# Mutating a nanobody against an Acidihalobacter ACT domain

The nanobody covers a surface made mostly of β-strands, with adjoining loops and a little helix, on an ACT domain-containing protein from Acidihalobacter. Every structure and binding effect here is computed, not measured.

Target: MNHELQIIARPQTGALERILRTLRVRGFEVQRMHADFDTARERFHLGVWLQGERAPDVLERQLLRLAEVETVLAVHASTRSAAV

Starting nanobody: QVQLQESGGGLVQAGGSLRLSCAASRSTSRIAAMNWYRQPPGMQRELVATIFRSDKADYADSVKGRFTISRDRARNTVYLQMNSLKPEDTGVYYCNAERLGRRVGETYNYWGQGTQVTVSS

Predicted structure:
Amino acid sequence: MNHELQIIARPQTGALERILRTLRVRGFEVQRMHADFDTARERFHLGVWLQGERAPDVLERQLLRLAEVETVLAVHASTRSAAV
Amino acid sequence: QVQLQESGGGLVQAGGSLRLSCAASRSTSRIAAMNWYRQPPGMQRELVATIFRSDKADYADSVKGRFTISRDRARNTVYLQMNSLKPEDTGVYYCNAERLGRRVGETYNYWGQGTQVTVSS
């Protein structure tokens, strides 16, 4: 299964390593990663493309346990359902 | 498209309290953060407080310990509790929503119309 997450995190030392380790320990393999730094808010914006057998909503809870992680959003490119 | 409506502003004596509300009238499914900004008279708009999708919060140094941002998810409403108000807190307070775009780093900002807060000495 392929998943896309967008993650917003504080730029603390070791933050990226802790995020990636959380993904690996939970059985997800990173296929692609993009990072951008928002200088106005002093935050990293990470996009990660994952392969794994598990549902990604459990992963959101695990990532948010990291103090530096402020937002996790699962973004699925093939989903077109309208939210109301 | 997110529509935001602020309320709760007014005139208050120094040392007093106000609670601002920001109701969202449309989908908030991709909102990464909700912010309160303020614009003091004759000055630039400045960030006051942020509540992230996770409910984690961040504050400007000038308001830490006095202001609290919170959210009622059922009502799609964000609050700013302002205690121990000072004349320096006077200004127009704006609610802002940061919506994530499809590309990493792409964000869209939506603004309310603002609510006036006046703190008299």
């Amino acid at each position: 299964m392929n998943h896309e997450l967008q993650i917003i995190a504080r730029p603390q030392t070791g933050a990226l390593e802790r995020i990636l380790r959380t993904l690996r320990v939970r059985g997800f393999e990173v296929q692609r990663m993009h990072a951008d730094f928002d200088t106005a808010r002093e935050r990293f914006h990470l996009g990660v493309w994952l392969q794994g057998e598990r549902a990604p909503d459990v992963l959101e809870r695990q990532l948010l346990r990291l103090a530096e992680v402020e937002t996790v959003l699962a973004v699925h490119a093939s989903t077109r359902s309208a939210a109301v | 498209q997110v529509q935001l409506q602020e309320s709760g502003g007014g005139l208050v004596q120094a040392g007093g309290s106000l609670r601002l509300s920001c109701a969202a009238s449309r989908s908030t499914s991709r909102i990464a953060a909700m912010n309160w900004y303020r614009q003091p008279p004759g000055m630039q708009r400045e960030l006051v407080a942020t509540i992230f999708r996770s409910d984690k919060a961040d504050y400007a140094d000038s308001v830490k310990g006095r202001f609290t941002i919170s959210r009622d998810r059922a009502r799609n409403t964000v609050y700013l509790q302002m205690n121990s108000l000072k004349p320096e807190d006077t200004g127009v307070y704006y609610c802002n929503a940061e919506r994530l775009g499809r590309r990493v780093g792409e964000t869209y900002n939506y603004w309310g119309q603002g609510t006036q807060v006046t703190v008299s000495s």

Numbering runs sequentially along each chain, and residues belong to the nanobody unless marked as the target's. Each step mutates the incumbent, the best design so far, and is judged against it.

## Arginine in place of Ser29, phenylalanine in place of Glu98

The way I see it, this pair is a predicted loss for binding. Arg29 reaches target Arg80 and Ser81, but Phe98 cannot keep glutamate's salt bridge to target Arg41, which also loses its hydrogen bond from Asn35. Those polar losses may outweigh the new packing.

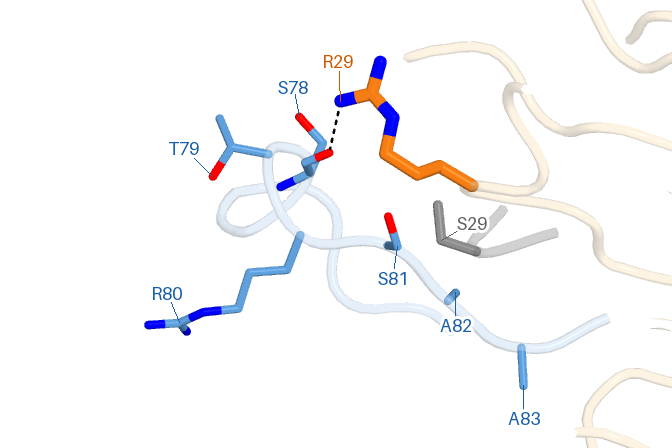
Arginine (orange) replaces Ser29 (gray) near target Arg80 and Ser81 (blue). Dashes in these pictures mark polar contacts in a single prediction; the text counts only contacts that most of the models share.

## Glutamate in place of Ala33, histidine in place of Ser54

These mutations likely leave complex formation about unaffected. The pose shifts: Glu33 gains a salt bridge to target Arg43 but sits near the like-charged target Glu70, while Asp58 loses its own bridge. Position 54 switches its hydrogen bond from the backbone of target Glu70 to that of Val72. The incumbent stays.

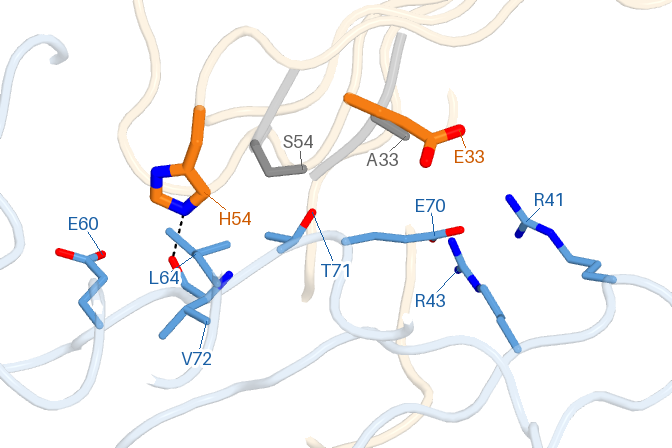
Glutamate replaces Ala33 and histidine replaces Ser54 near target Arg43, Leu64 and Glu70.

## Arginine in place of Thr50, glutamate in place of Phe52

Introduce these two and you get a steep decline in predicted binding. In the incumbent, Thr50 hydrogen-bonds to target Arg41 and Phe52 rests on target Glu70. Each new charge might repel its neighbor, but there is no reliable pose to check.

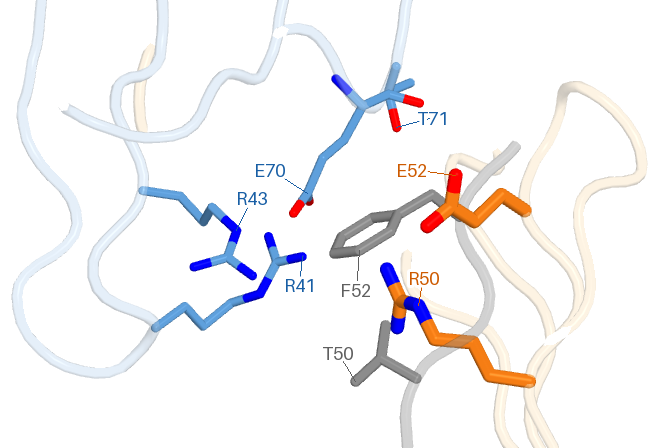
Arginine replaces Thr50 and glutamate replaces Phe52 near target Arg41 and Glu70.

## Methionine in place of Ala32, tyrosine in place of Ala57

Computed for this pair: essentially unaltered binding, so neither is kept. Met32 retains the backbone hydrogen bond to target Thr71 and adds packing against target Ile8, His45 and Thr71, to no evident benefit. Position 57 has no lasting contact either way.

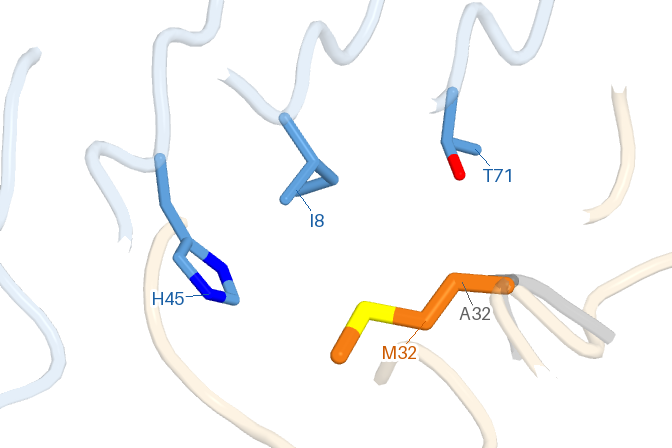
Methionine replaces Ala32 beside target Ile8, His45 and Thr71.

## Asparagine in place of Ser54, isoleucine in place of Gly105

Checked in silico, these look like a major downgrade. Ser54 normally bonds to the backbone of target Glu70, and Gly105 grazes target Asp36 and His45. Either site might resist the new side chain; without a trustworthy pose, I cannot say which.

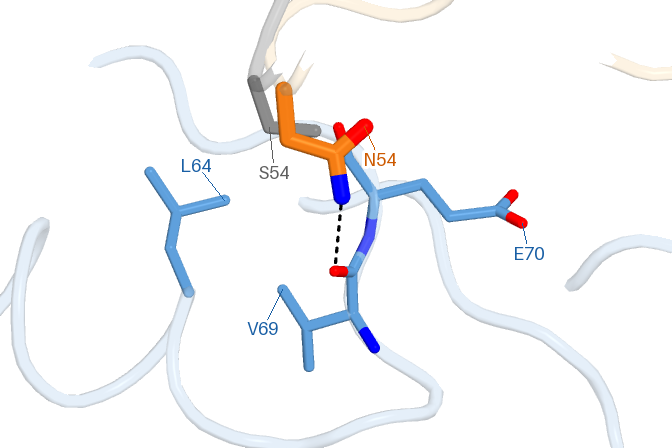
Asparagine replaces Ser54 near target Leu64, Val69 and Glu70.

## Arginine in place of Lys56

The computed verdict on Arg56 is an impaired binder. Lysine hydrogen-bonds to the backbone of target Leu64, Leu66 and Val69, whereas arginine finds only that of target Ala67. A compact ammonium group probably fits this cluster of carbonyls better than a flat guanidinium.

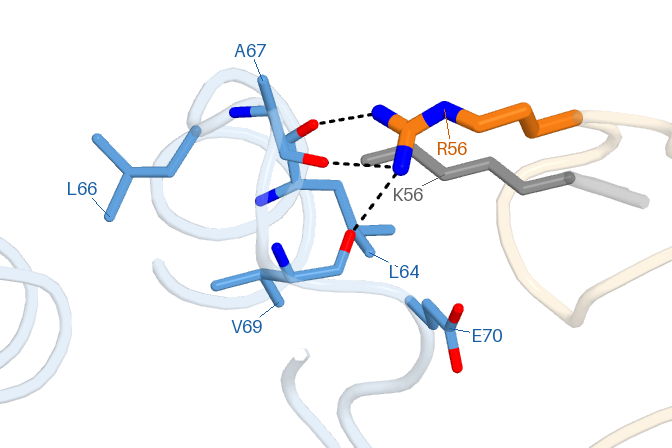
Arginine replaces Lys56 near target Leu64, Leu66, Ala67 and Val69.

## Aspartate in place of Phe52, serine in place of Arg53

I read this pair as a large predicted loss. It removes the side chains lying against target Glu70 and Thr71 and may bring two acids together. No dependable pose emerges, so that explanation is tentative.

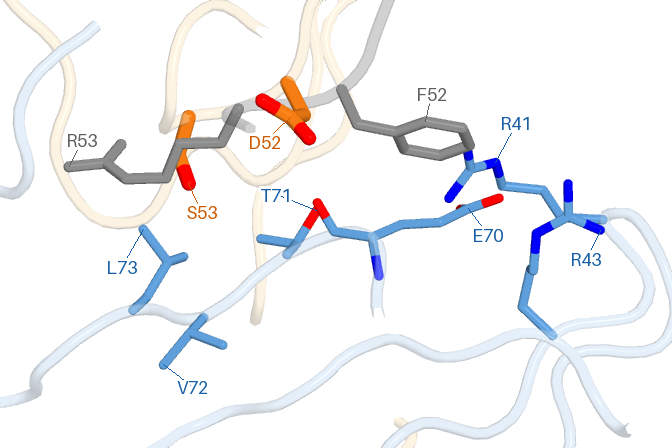
Aspartate replaces Phe52 and serine replaces Arg53 near target Glu70 and Thr71.

## Tyrosine in place of Thr50

Tyr50 is expected to disfavor complex formation. Threonine's hydrogen bond to target Arg41 disappears, and the ring merely brushes target Arg43. Tyrosine presumably carries its hydroxyl too far out to substitute.

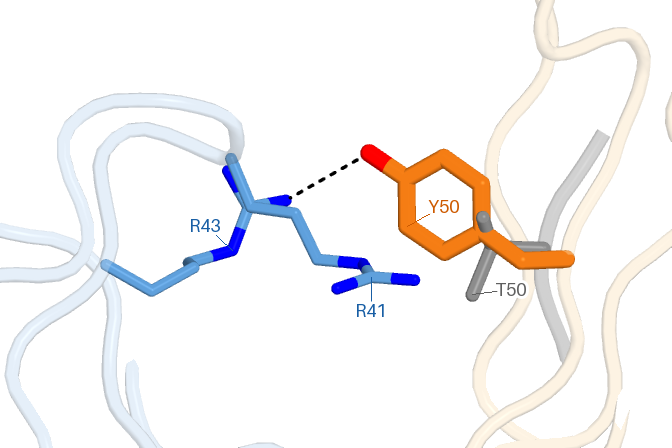
Tyrosine replaces Thr50 near target Arg41 and Arg43.

## Phenylalanine in place of Val104

Introduce Phe104 and predicted binding improves. Valine touches target His34, His45 and Leu46; the ring keeps those and extends over target Ala35, Asp36 and Gly47. A broad, flat side chain seems to suit these neighboring strands. This becomes the incumbent.

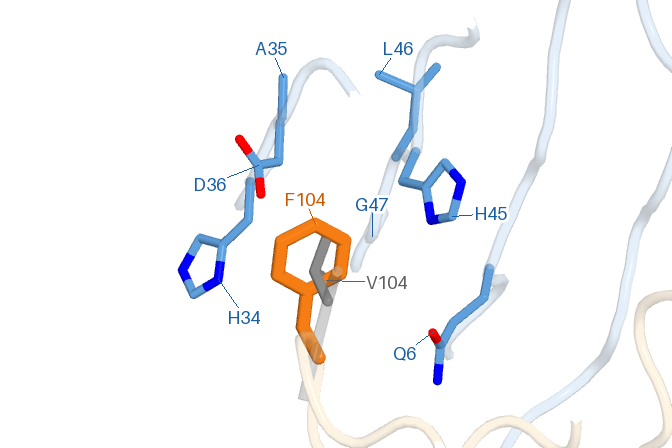
Phenylalanine replaces Val104 near target His34, Asp36 and His45.

## Tyrosine in place of Phe52

Computed for Tyr52: much weaker binding. It gains a hydrogen bond to target Glu70 but stops packing against target Arg41, and Asp58 now lies close to that same glutamate. Charge repulsion and the cost of desolvating a hydroxyl may exceed what the bond returns.

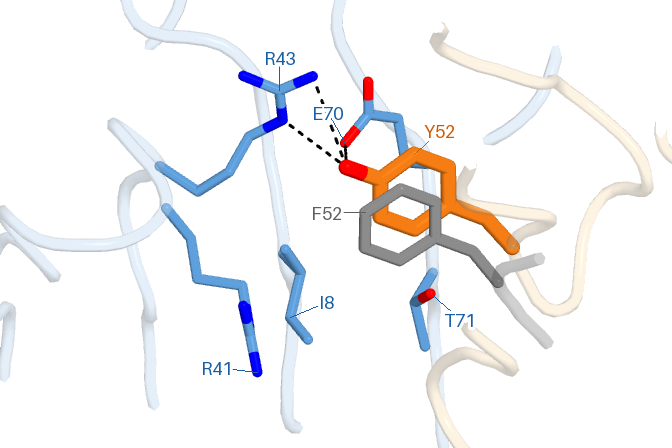
Tyrosine replaces Phe52 near target Arg41, Arg43 and Glu70.

## Serine in place of Asn35, lysine in place of Arg103

In silico, this pair looks like an upgrade, and both are carried forward. Ser35 gives up the hydrogen bond to target Arg41, while Lys103, like arginine, only skims target Gln6. The benefit may be indirect: Asn109 now bonds to target Arg41 and Arg30 to target Gln6, although Glu98 nears the like-charged target Asp38.

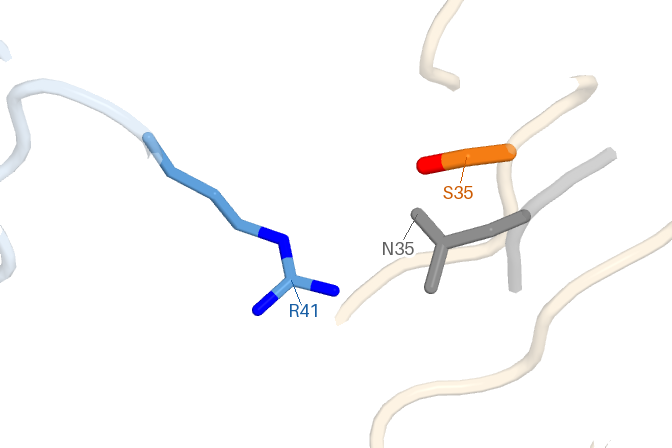
Serine replaces Asn35 near target Arg41.

## Tryptophan in place of Asp58

For Trp58, the modelled verdict is a poorer binder. Aspartate forms salt bridges with target Arg10 and Arg43; the neutral indole just grazes the former. Glu98 picks up target Arg43, apparently without making good the loss.

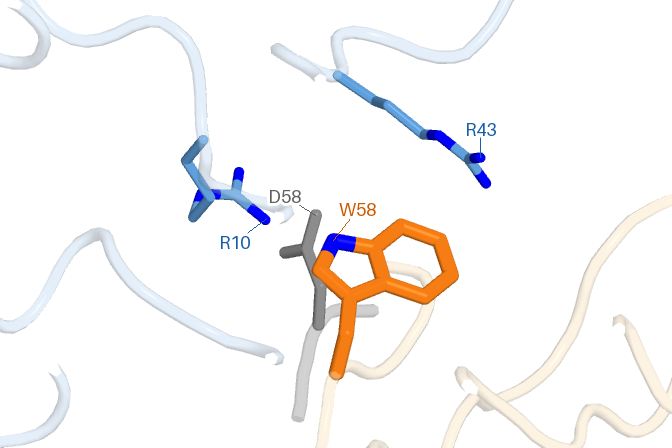
Tryptophan replaces Asp58 near target Arg10 and Arg43.

## Glutamine in place of Ser29, tyrosine in place of Ser35

To my eye, these are a predicted gain, and both join the incumbent. Gln29 makes no persistent contact. Tyr35 lies against target Arg41, which serine does not engage, and framework Tyr37 gains a hydrogen bond to it. Enclosing that arginine plausibly helps, though neither mutation is tested alone.

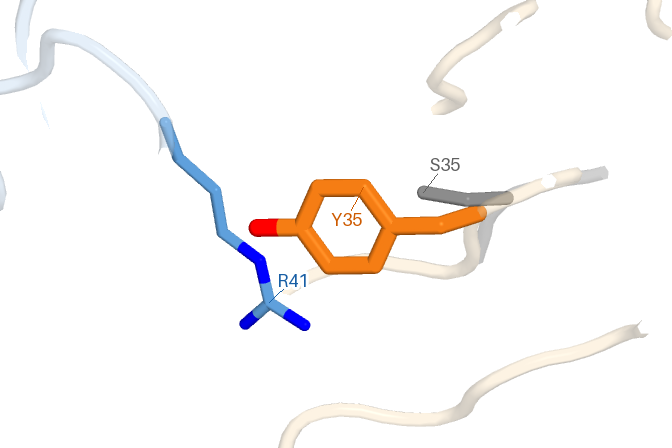
Tyrosine replaces Ser35 beside target Arg41.

## Arginine in place of Asn96

Arg96 is predicted to strongly disfavor complex formation. A hydrogen bond to target Arg41 gives way to a neighboring positive charge, and Tyr35 and Tyr37 both lose hold of that residue. Repulsion probably unsettles the whole cluster.

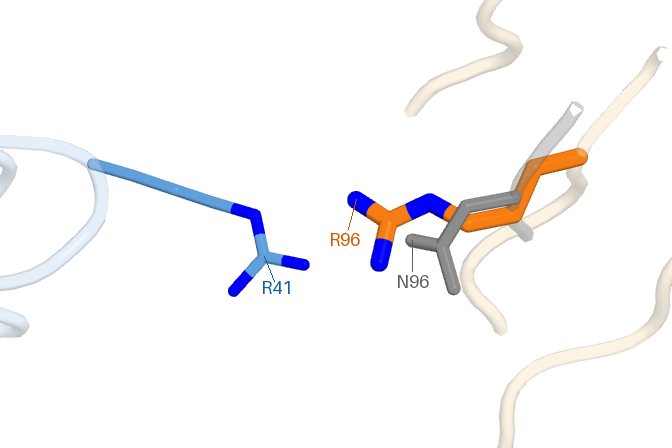
Arginine replaces Asn96 beside target Arg41.

## Threonine in place of Ala32

Put in Thr32 and you get a sharp decline in computed binding. The backbone bond to target Thr71 survives, with added packing there and on target Ile8. Elsewhere, Tyr37, Phe52 and Lys56 lose contacts with target Arg41, Arg43 and Glu70, respectively. Since methionine is tolerated in an earlier pair, I suspect branching or polarity more than size.

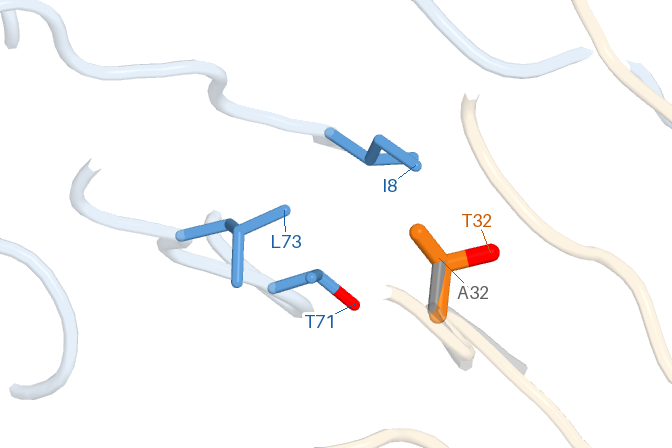
Threonine replaces Ala32 near target Ile8, Thr71 and Leu73.

## Leucine in place of Glu98

Computed for Leu98: about the same binding, so the incumbent stands. Leucine makes only glancing contacts. It loses the salt bridge to target Arg41 but also removes a negative charge near target Asp38, and the effects may cancel.

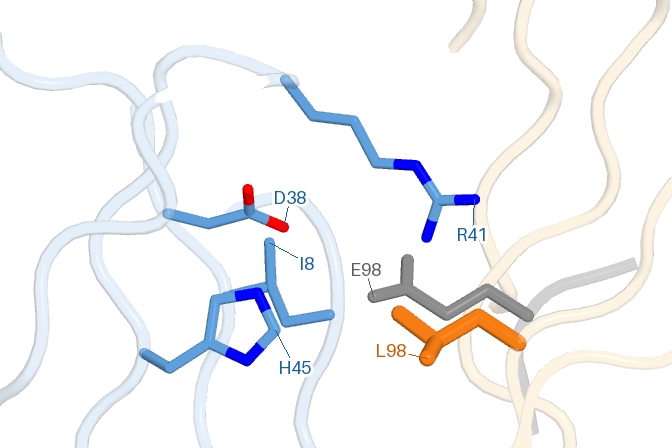
Leucine replaces Glu98 near target Asp38 and Arg41.

## Arginine in place of both Ser54 and Lys103

Checked computationally, this pair looks like a severe downgrade. Arg54 still touches target Leu64 but loses serine's hydrogen bonds to the backbone of target Glu70, and Asp58 parts from target Arg43. Position 103 remains peripheral, so I suspect position 54, without proof.

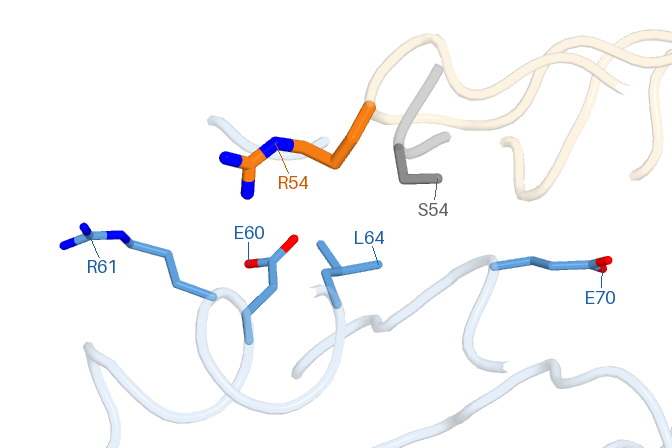
Arginine replaces Ser54 near target Leu64 and Glu70.

## Phenylalanine in place of Leu100

The predicted verdict on Phe100 is an impaired binder. The ring keeps target Gln6 and Leu73 and adds target Ile8 and Thr71. However, Gly101 loses its backbone bond to target Gln6, and Phe104 trades target Ala35 and Asp36 for Glu4 and Val48. The extra bulk seems to displace CDR3.

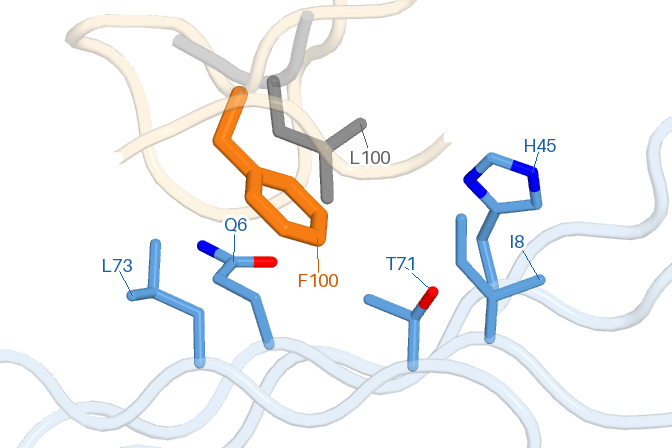
Phenylalanine replaces Leu100 near target Gln6, Ile8, Thr71 and Leu73.

## The final design and what the target wants

The best design carries glutamine in place of Ser29, tyrosine in place of Asn35, lysine in place of Arg103 and phenylalanine in place of Val104. It is predicted to bind far better than the start, with a confidently modelled interface.

Final nanobody: QVQLQESGGGLVQAGGSLRLSCAASRSTQRIAAMYWYRQPPGMQRELVATIFRSDKADYADSVKGRFTISRDRARNTVYLQMNSLKPEDTGVYYCNAERLGRKFGETYNYWGQGTQVTVSS

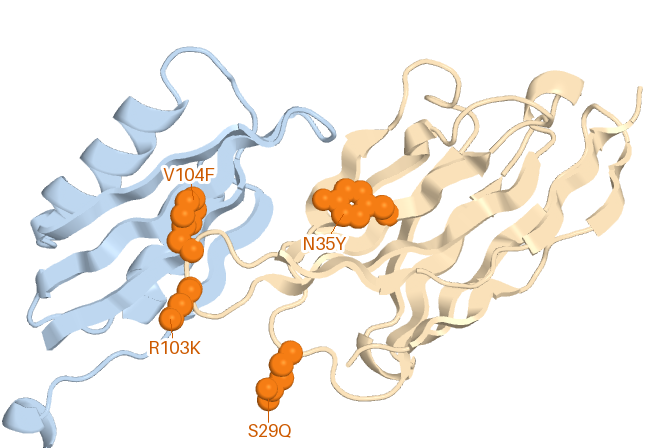
The final complex shows the target in pale blue and the nanobody in pale orange, with mutated side chains as orange spheres.

The predictions favor a broad aromatic at position 104, lying across target His34 and His45, with leucine at 100 and the Gly101 backbone bonded to target Gln6. They also favor surrounding target Arg41 with aromatic and neutral polar partners: Tyr35, Tyr37, Asn96 and Asn109. An acid suits position 58, facing target Arg10 and Arg43, whereas the acid at 98 appears dispensable.

Along the target's stretch from Leu64 to Thr71, the models prefer phenylalanine at 52 for packing, with Ala32, Ser54 and Lys56 supplying hydrogen bonds. They argue against positive charge beside target Arg41, and against larger rings at 50 or 100. Even conservative mutations at 32, 52 and 56 can be costly, and an added contact is a poor guide to predicted binding when established ones are lost elsewhere.